Mutating a nanobody against a Chromatiales Xcc1710-like domain

The surface this nanobody covered on the Xcc1710-like domain-containing protein from Chromatiales ran from a partly hydrophobic patch beside a helix, across an exposed strand edge, to a group of polar loops. All structures and binding effects here were computed rather than measured.

Target: MKISLDSDVNTVLIKACDDGQITVNGRVFTHSLMISPQGVRDNWEPTAVAELRVDDLAPALELNPQILLLGTGKTHCFPPAELMGAVLKQNVGLEVMTTDAACRTYNVLVSEGRSVVAALIIE

Starting nanobody: DVQLVESGGGLVQPGGSLRLSCAASGRTISDYAMGWFRQAPGKAREFVVAISWDGRTKDAVSLEGRFTISRDNAKNTVYLQINSLRPEDTAVYYCASSRFFNPYGPPLDGAGDYWGQGTLVTVSS

Predicted complex (target, then binder):
Amino acid sequence: MKISLDSDVNTVLIKACDDGQITVNGRVFTHSLMISPQGVRDNWEPTAVAELRVDDLAPALELNPQILLLGTGKTHCFPPAELMGAVLKQNVGLEVMTTDAACRTYNVLVSEGRSVVAALIIE
Amino acid sequence: DVQLVESGGGLVQPGGSLRLSCAASGRTISDYAMGWFRQAPGKAREFVVAISWDGRTKDAVSLEGRFTISRDNAKNTVYLQINSLRPEDTAVYYCASSRFFNPYGPPLDGAGDYWGQGTLVTVSS
């Protein structure tokens, strides 16, 4: 869904996701980041899903979202089973998809008023 | 968790300056965005200024640059320098922290964030 920029100026939204870049409102990010309606966390260091640990997701989980979107990069990749189990134990809906798909899904969920955080890996 | 305690408030003259402090404990603030808000009597809380973990700052345009934030990670403390004080600056000033930084709207807007209890600044008329 395309969202009117004027009505959501304070809301963090993803404007573009391509070529190893994610554009959030007016800034371009070329490294992995977390995005929520409250802001961005652009000091997020993981570059591969296989190396993720639960502690890497702590900032997102601390927001207690209904949905955590995990963008795995250019191709879909399952995170470690331990990580999936730990997130599920916190009653957070984990959705794993490519980073491009996560960007589109994030905007839709935000526009619907859903409680969502996106953790987006850029390789 | 981060616990935040503001200090430095008090009675000041118009045109004067004041420096508020926000001491943090529980966790180091080096991985947090920090900010200041204020609430005048009978008004909604409003954003004043914020600083990210890497030093980027954002301030409320309506405050005309009179408010400057700084951070000292070694002392686990943030500061608010208020210059050219006016009677309308009378408010309770709150320190806040967040793992996220909103570069497009008021940062640290409350959900999931930690807040201090506030310090009162009164500017005589």
């Amino acid at each position: 869904m395309k969202i009117s920029l004027d009505s959501d100026v304070n809301t963090v939204l993803i404007k573009a996701c391509d070529d190893g870049q994610i554009t959030v409102n007016g800034r371009v990010f070329t490294h992995s980041l977390m995005i929520s309606p409250q802001g961005v966390r652009d000091n997020w260091e993981p570059t591969a899903v296989a190396e993720l640990r639960v502690d890497d997701l702590a900032p997102a989980l601390e927001l207690n979202p209904q949905i955590l979107l995990l963008g795995t990069g250019k191709t879909h990749c399952f995170p470690p089973a331990e990580l999936m189990g730990a997130v599920l134990k916190q009653n957070v809906g984990l959705e794993v998809m490519t980073t491009d798909a996560a960007c589109r899904t994030y905007n839709v969920l935000v526009s619907e008023g859903r409680s969502v955080v996106a953790a987006l890996i850029i390789e | 968790d981060v616990q935040l305690v503001e200090s430095g408030g008090g009675l000041v003259q118009p045109g004067g300056s004041l420096r508020l402090s926000c001491a943090a404990s529980g966790r180091t603030i080096s991985d947090y965005a920090m900010g200041w808000f204020r609430q005048a009597p009978g008004k909604a809380r409003e954003f004043v200024v914020a600083i990210s973990w890497d030093g980027r700052t954002k301030d409320a345009v309506s405050l005309e640059g009179r408010f400057t934030i700084s951070r000292d990670n070694a002392k686990n403390t943030v500061y608010l320098q208020i210059n050219s004080l006016r009677p309308e600056d009378t408010a309770v000033y709150y320190c806040a922290s967040s793992r996220f930084f909103n570069p497009y709207g008021p940062p640290l807007d409350g959900a999931g964030d930690y807040w201090g209890q506030g310090t009162l600044v009164t500017v005589s008329s």

Numbering is sequential along each chain, not an antibody scheme, and every mutation was in the binder. Initially, its CDR3 laid Phe100 between target Met34, Val40 and Leu63, while Asp31 in CDR1 and Trp53 in CDR2 met target Arg41 and Asn43.

Arg99→Lys with Phe101→Glu came out as probably far looser than the starting design. Arg99 had formed a salt bridge with target Glu62, and Phe101 a backbone hydrogen bond with target Val40. Both replacements could in principle keep those interactions, and without a reliable pose the cause stayed unclear.

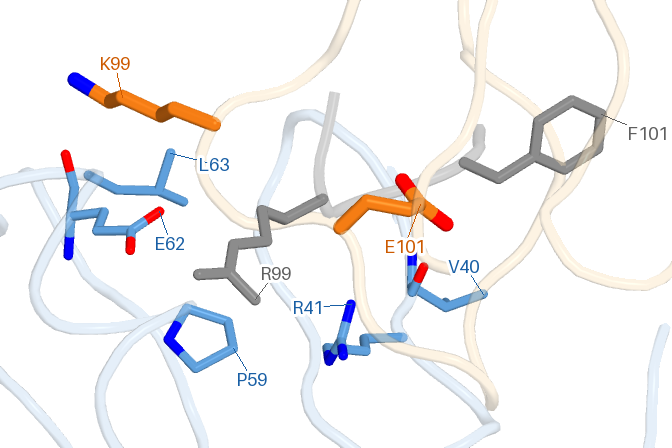
Arg99→Lys and Phe101→Glu overlaid on the earlier pose, with old side chains gray, new ones orange, and target Val40, Arg41 and Glu62 blue. The close-ups each come from a single predicted structure, whose polar contacts are dashed; the discussion ignores those that don't recur across predictions.

Gly105→Tyr gave a large predicted affinity loss. The glycine had only grazed target Asn10, and the mutant could not be placed convincingly. Perhaps this version of the loop needed glycine's flexibility or lacked room for a ring.

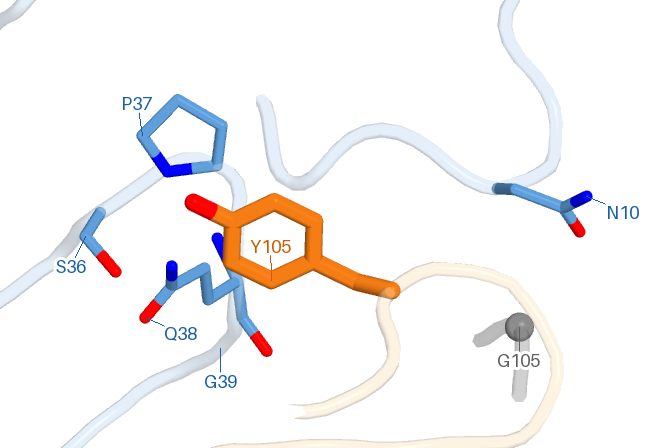
Gly105→Tyr overlaid on the earlier pose near target Asn10 and Gln38.

With Phe100→Gly and Gly112→Ala, binding was expected to decrease. No trustworthy pose emerged. Gly112 had merely brushed target Leu63, so removing the extensively packed Phe100 ring seemed the likelier cause.

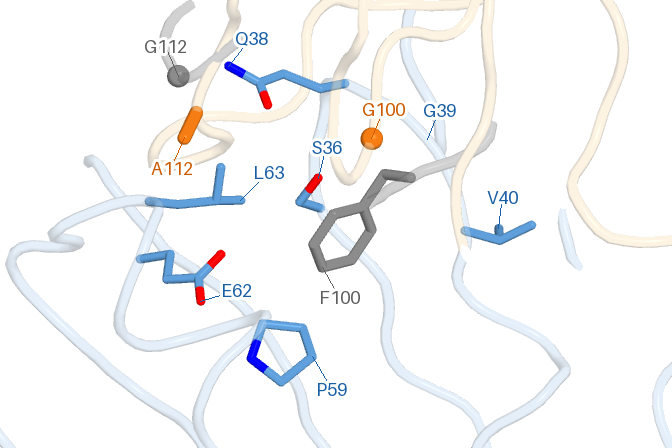
Phe100→Gly and Gly112→Ala overlaid on the earlier pose near target Val40, Pro59 and Leu63.

Against the incumbent, Arg56→Ser with Phe100→Ile lost heavily on predicted affinity. Its placement was uncertain. Serine could not keep Arg56's salt bridge to target Asp42, though it removed a positive charge near target Arg27, and branched isoleucine may have fitted poorly where a flat ring had lain.

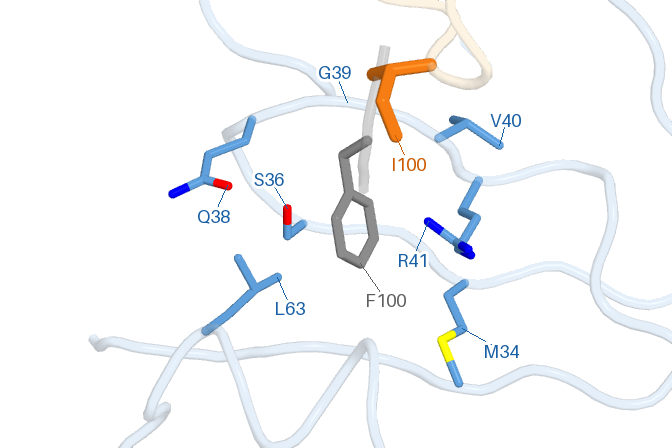
Phe100→Ile beside target Met34, Val40 and Leu63.

Phe100→Val with Pro106→Asn was predicted to be much looser. Valine offered the hydrophobic patch less surface, and asparagine replaced a rigid proline that had rested on target Asn10. Either could have mattered, and no dependable pose distinguished them.

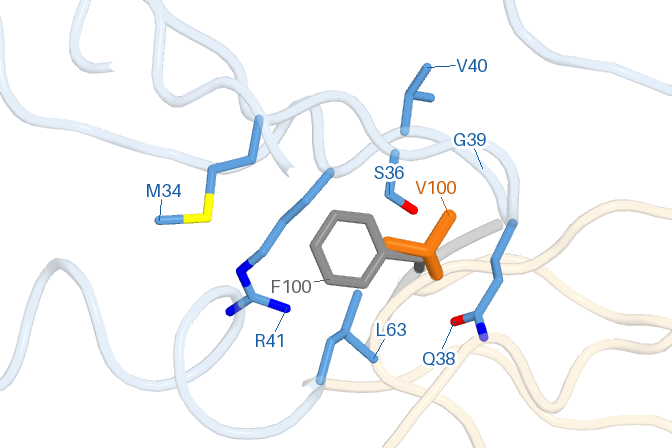
Phe100→Val overlaid on the earlier pose near target Met34, Val40 and Leu63.

Arg99→Pro with Ala111→Gln brought a predicted affinity gain and became the incumbent. Pro99 gave up the salt bridge to target Glu62 but kept the backbone hydrogen bond to Arg41, nestling against Arg41, Pro59 and Glu62. Removing repulsion from that arginine and stiffening the loop plausibly helped. However, position 111 also traded packing on target Gln38 for light contact around Leu63, so neither mutation earned sole credit.

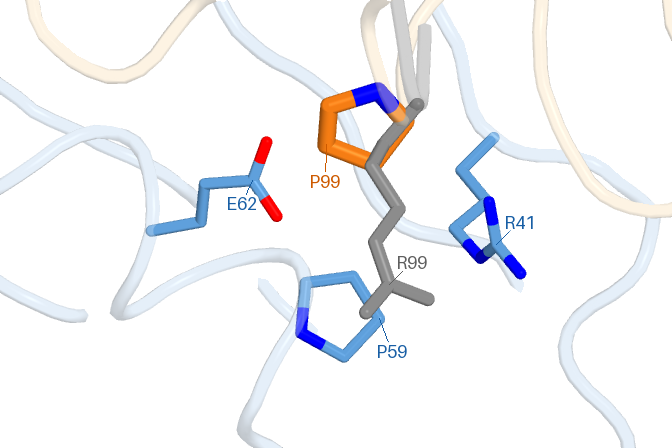
Arg99→Pro beside target Arg41, Pro59 and Glu62.

Once Phe100→Trp and Phe101→Leu were introduced, binding was expected to fall sharply. The mutant found no convincing pose. Tryptophan may have been too bulky for the patch around target Met34, or leucine may have disturbed the backbone pairing with Val40.

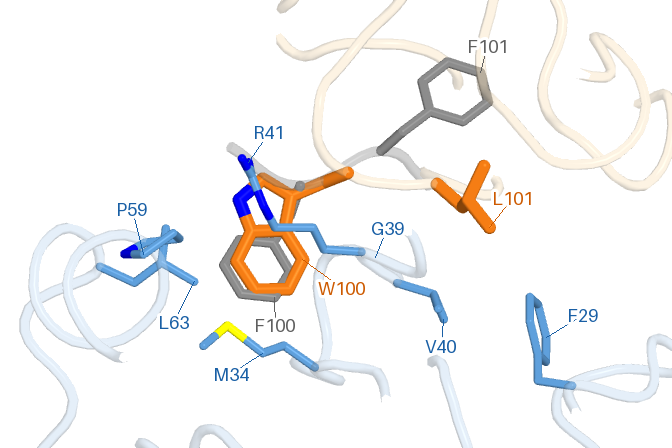
Phe100→Trp and Phe101→Leu beside target Met34, Val40 and Leu63.

Trp53→Thr with Gln111→Val trailed the incumbent badly on computed affinity. Trp53 had covered target Val40, Arg41 and Asn43 and hydrogen-bonded to Asp42, whereas Gln111 made only glancing contacts. Losing the indole was the more obvious suspect, although the new pose was unreliable.

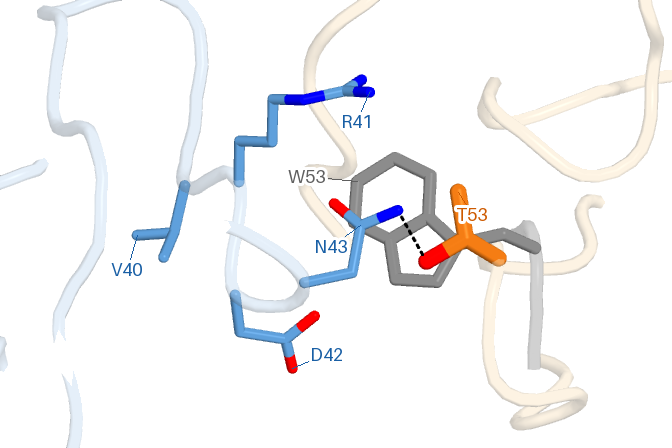
Trp53→Thr beside target Val40, Arg41, Asp42 and Asn43.

Phe100→Leu with Leu108→Tyr was modelled as far looser. Leucine kept position 100 hydrophobic but lacked the aromatic face, while tyrosine added bulk where Leu108 had met target Gln38. With no credible pose, poor fit at either site remained a guess.

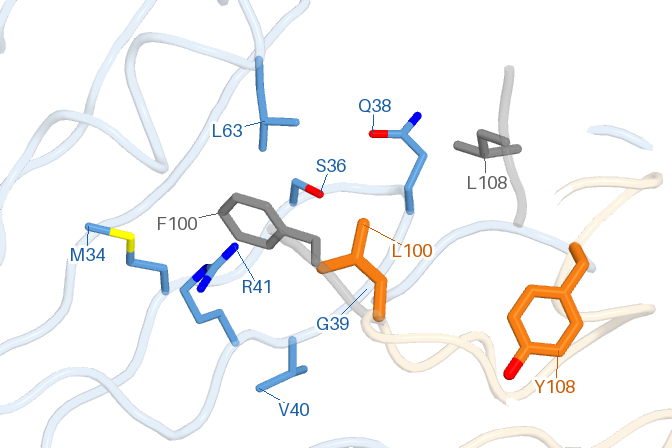
Phe100→Leu and Leu108→Tyr beside target Met34, Gln38 and Leu63.

Asp31→Phe left predicted affinity about level and was not kept. The backbone hydrogen bond to target Arg41 survived, while the one to Asn43 disappeared, as did binder Trp53's packing against target Val40. A position working mainly through its backbone might well tolerate such a different side chain.

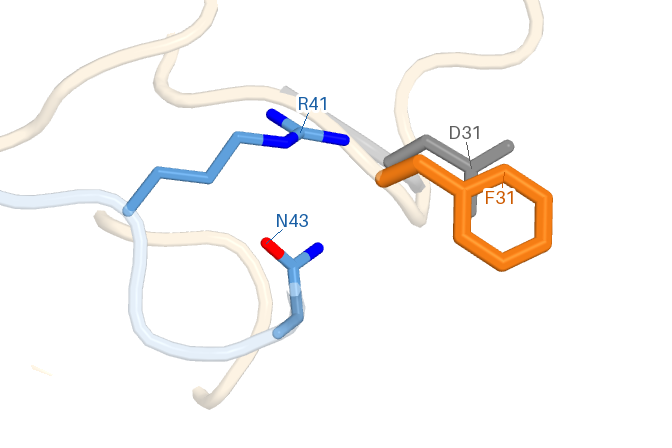
Asp31→Phe beside target Arg41 and Asn43.

With Asn102→Lys and Leu108→Asn, binding was expected to drop steeply. Both original residues had leaned on target Gln38, and Asn102 had hydrogen-bonded to the backbone of target Asn10. Lys102 only skimmed that surface, and Asn108 met Asn10 instead. The pose shifted and binder Asp31 and Trp53 each lost a hydrogen bond, suggesting that the disruption spread beyond CDR3.

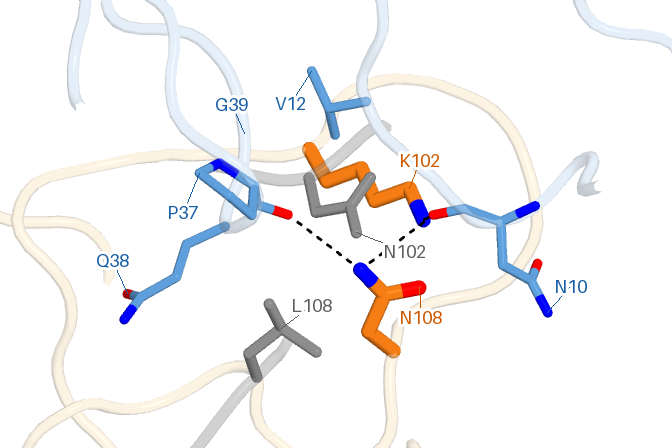
Asn102→Lys and Leu108→Asn beside target Asn10, Val12 and Gln38.

Asp113→Gly beat the incumbent on predicted affinity and was carried forward. Faint contact with target Leu63 became faint contact with Glu62, and binder Trp53 lost its packing against target Val40, so the contacts did not explain the gain. Removing a negative charge near Glu62 or freeing the backbone might have helped.

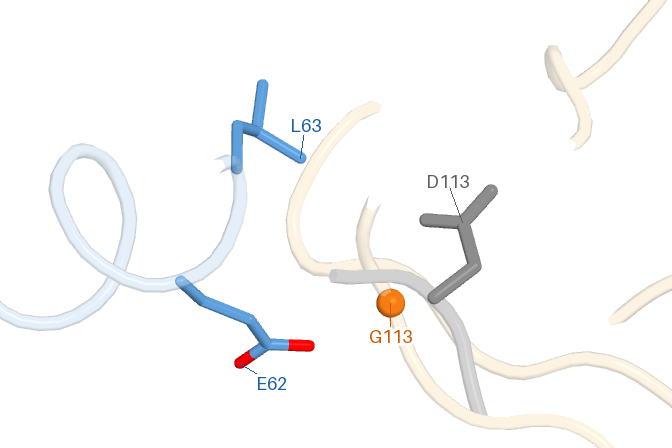
Asp113→Gly beside target Glu62 and Leu63.

Tyr104→Phe with Gly105→Tyr was predicted to be tighter and became the incumbent. Position 104 lost its hydrogen bond to the backbone of target Val24, but added packing against Val12 and Arg27 to that on Val24 and Asn25. Tyr105 lay against target Asn10 and Thr11, while binder Pro103 reached target Arg27 and binder Gln111 reached target Gln38. Gly105→Tyr had fared badly alone in the starting design, so its effect apparently depended on Phe104, the mutations kept since, or both.

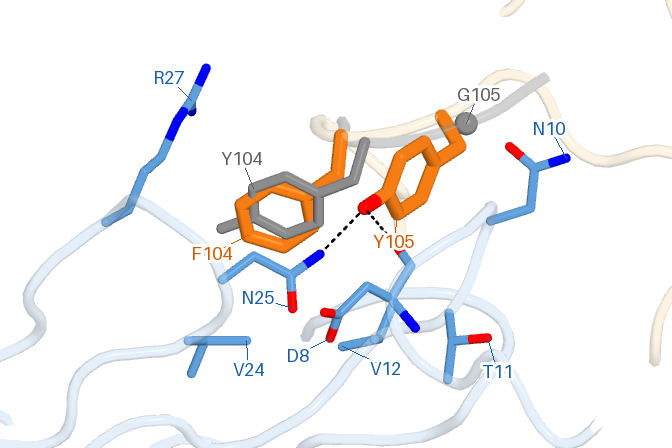
Tyr104→Phe and Gly105→Tyr beside target Asn10, Thr11, Val12, Val24 and Arg27.

Phe104→His produced a large predicted affinity loss. Histidine abandoned the patch around target Val12 and Val24 and only grazed Asn10, while binder Pro103 and Tyr105 lost target Arg27 and Thr11, respectively. The smaller, more polar ring was probably a poor partner for those valines.

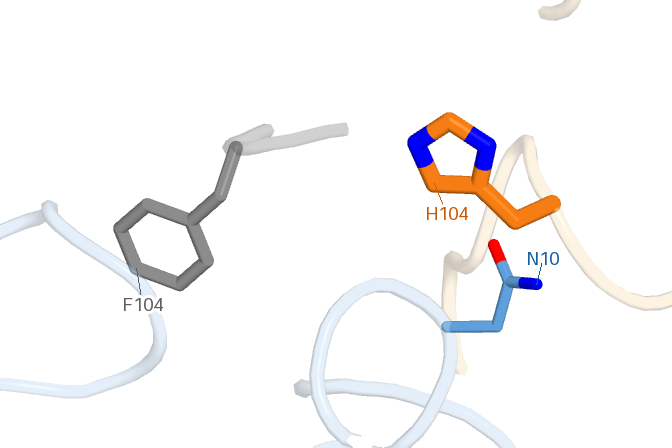
Phe104→His near target Asn10, with the old binder overlaid on the new pose.

After Asn102→Val and Gly112→Met, binding was expected to weaken greatly. Val102 still sat against target Gln38 and Gly39, and Met112 made no consistent contact. Yet binder residues 103 to 105 lost packing against target Arg27, Val12 and Thr11, hinting that one or both mutations had reshaped the loop.

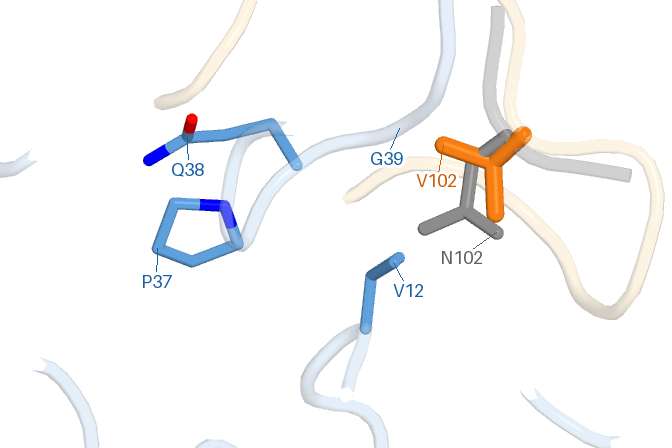
Asn102→Val beside target Val12, Gln38 and Gly39.

Against the incumbent, Trp53→Tyr with Tyr105→Trp lost by a wide margin on modelled affinity. Tyr53 gained hydrogen bonds to the backbone of target Val40 and Asp42 but stopped packing against Arg41. Trp105 kept target Asn10 but lost Thr11, and binder Pro103 and Gln111 also lost their packing. The added hydrogen bonds apparently could not compensate.

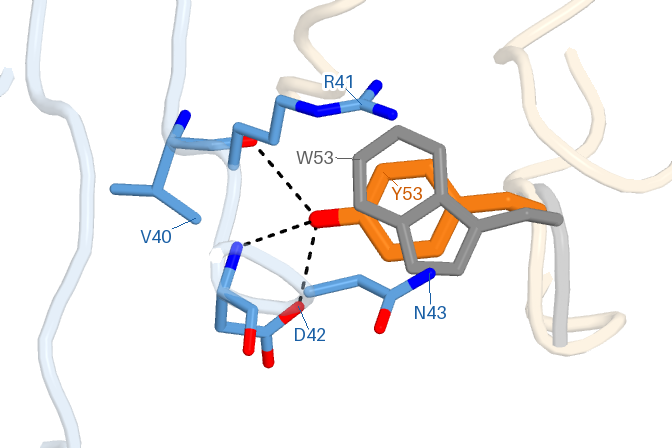
Trp53→Tyr beside target Val40, Arg41, Asp42 and Asn43.

The best design carried Arg99→Pro, Tyr104→Phe, Gly105→Tyr, Ala111→Gln and Asp113→Gly. It had a confidently modelled interface and was predicted to bind far better than the start.

Final nanobody: DVQLVESGGGLVQPGGSLRLSCAASGRTISDYAMGWFRQAPGKAREFVVAISWDGRTKDAVSLEGRFTISRDNAKNTVYLQINSLRPEDTAVYYCASSPFFNPFYPPLDGQGGYWGQGTLVTVSS

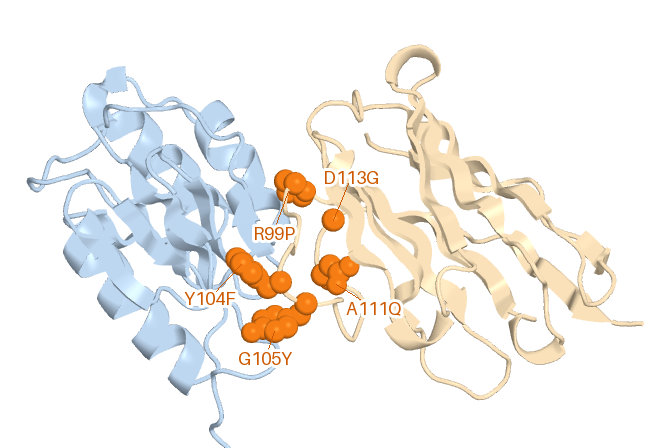
The final complex, with the target pale blue, the binder pale orange and mutated side chains as orange spheres.

For this target, the predictions favored two binder phenylalanines: Phe100 on the target's Met34, Val40 and Leu63 patch, and Phe104 against its Val12 and Val24. Between them, binder Phe101 paired its backbone with target Val40, and small, polar Asn102 sat by target Gln38. They also favored retaining Trp53 over target Arg41 and Arg56 opposite target Asp42, with proline at binder position 99, glycine at 113 and, in the final loop context, tyrosine at 105 and glutamine at 111.

The predictions argued against histidine at 104 and against trading broad packing for extra hydrogen bonds. Every replacement of binder Trp53, Phe100, Phe101 or Asn102 also fared worse, though always alongside another mutation, so those four looked safest left alone.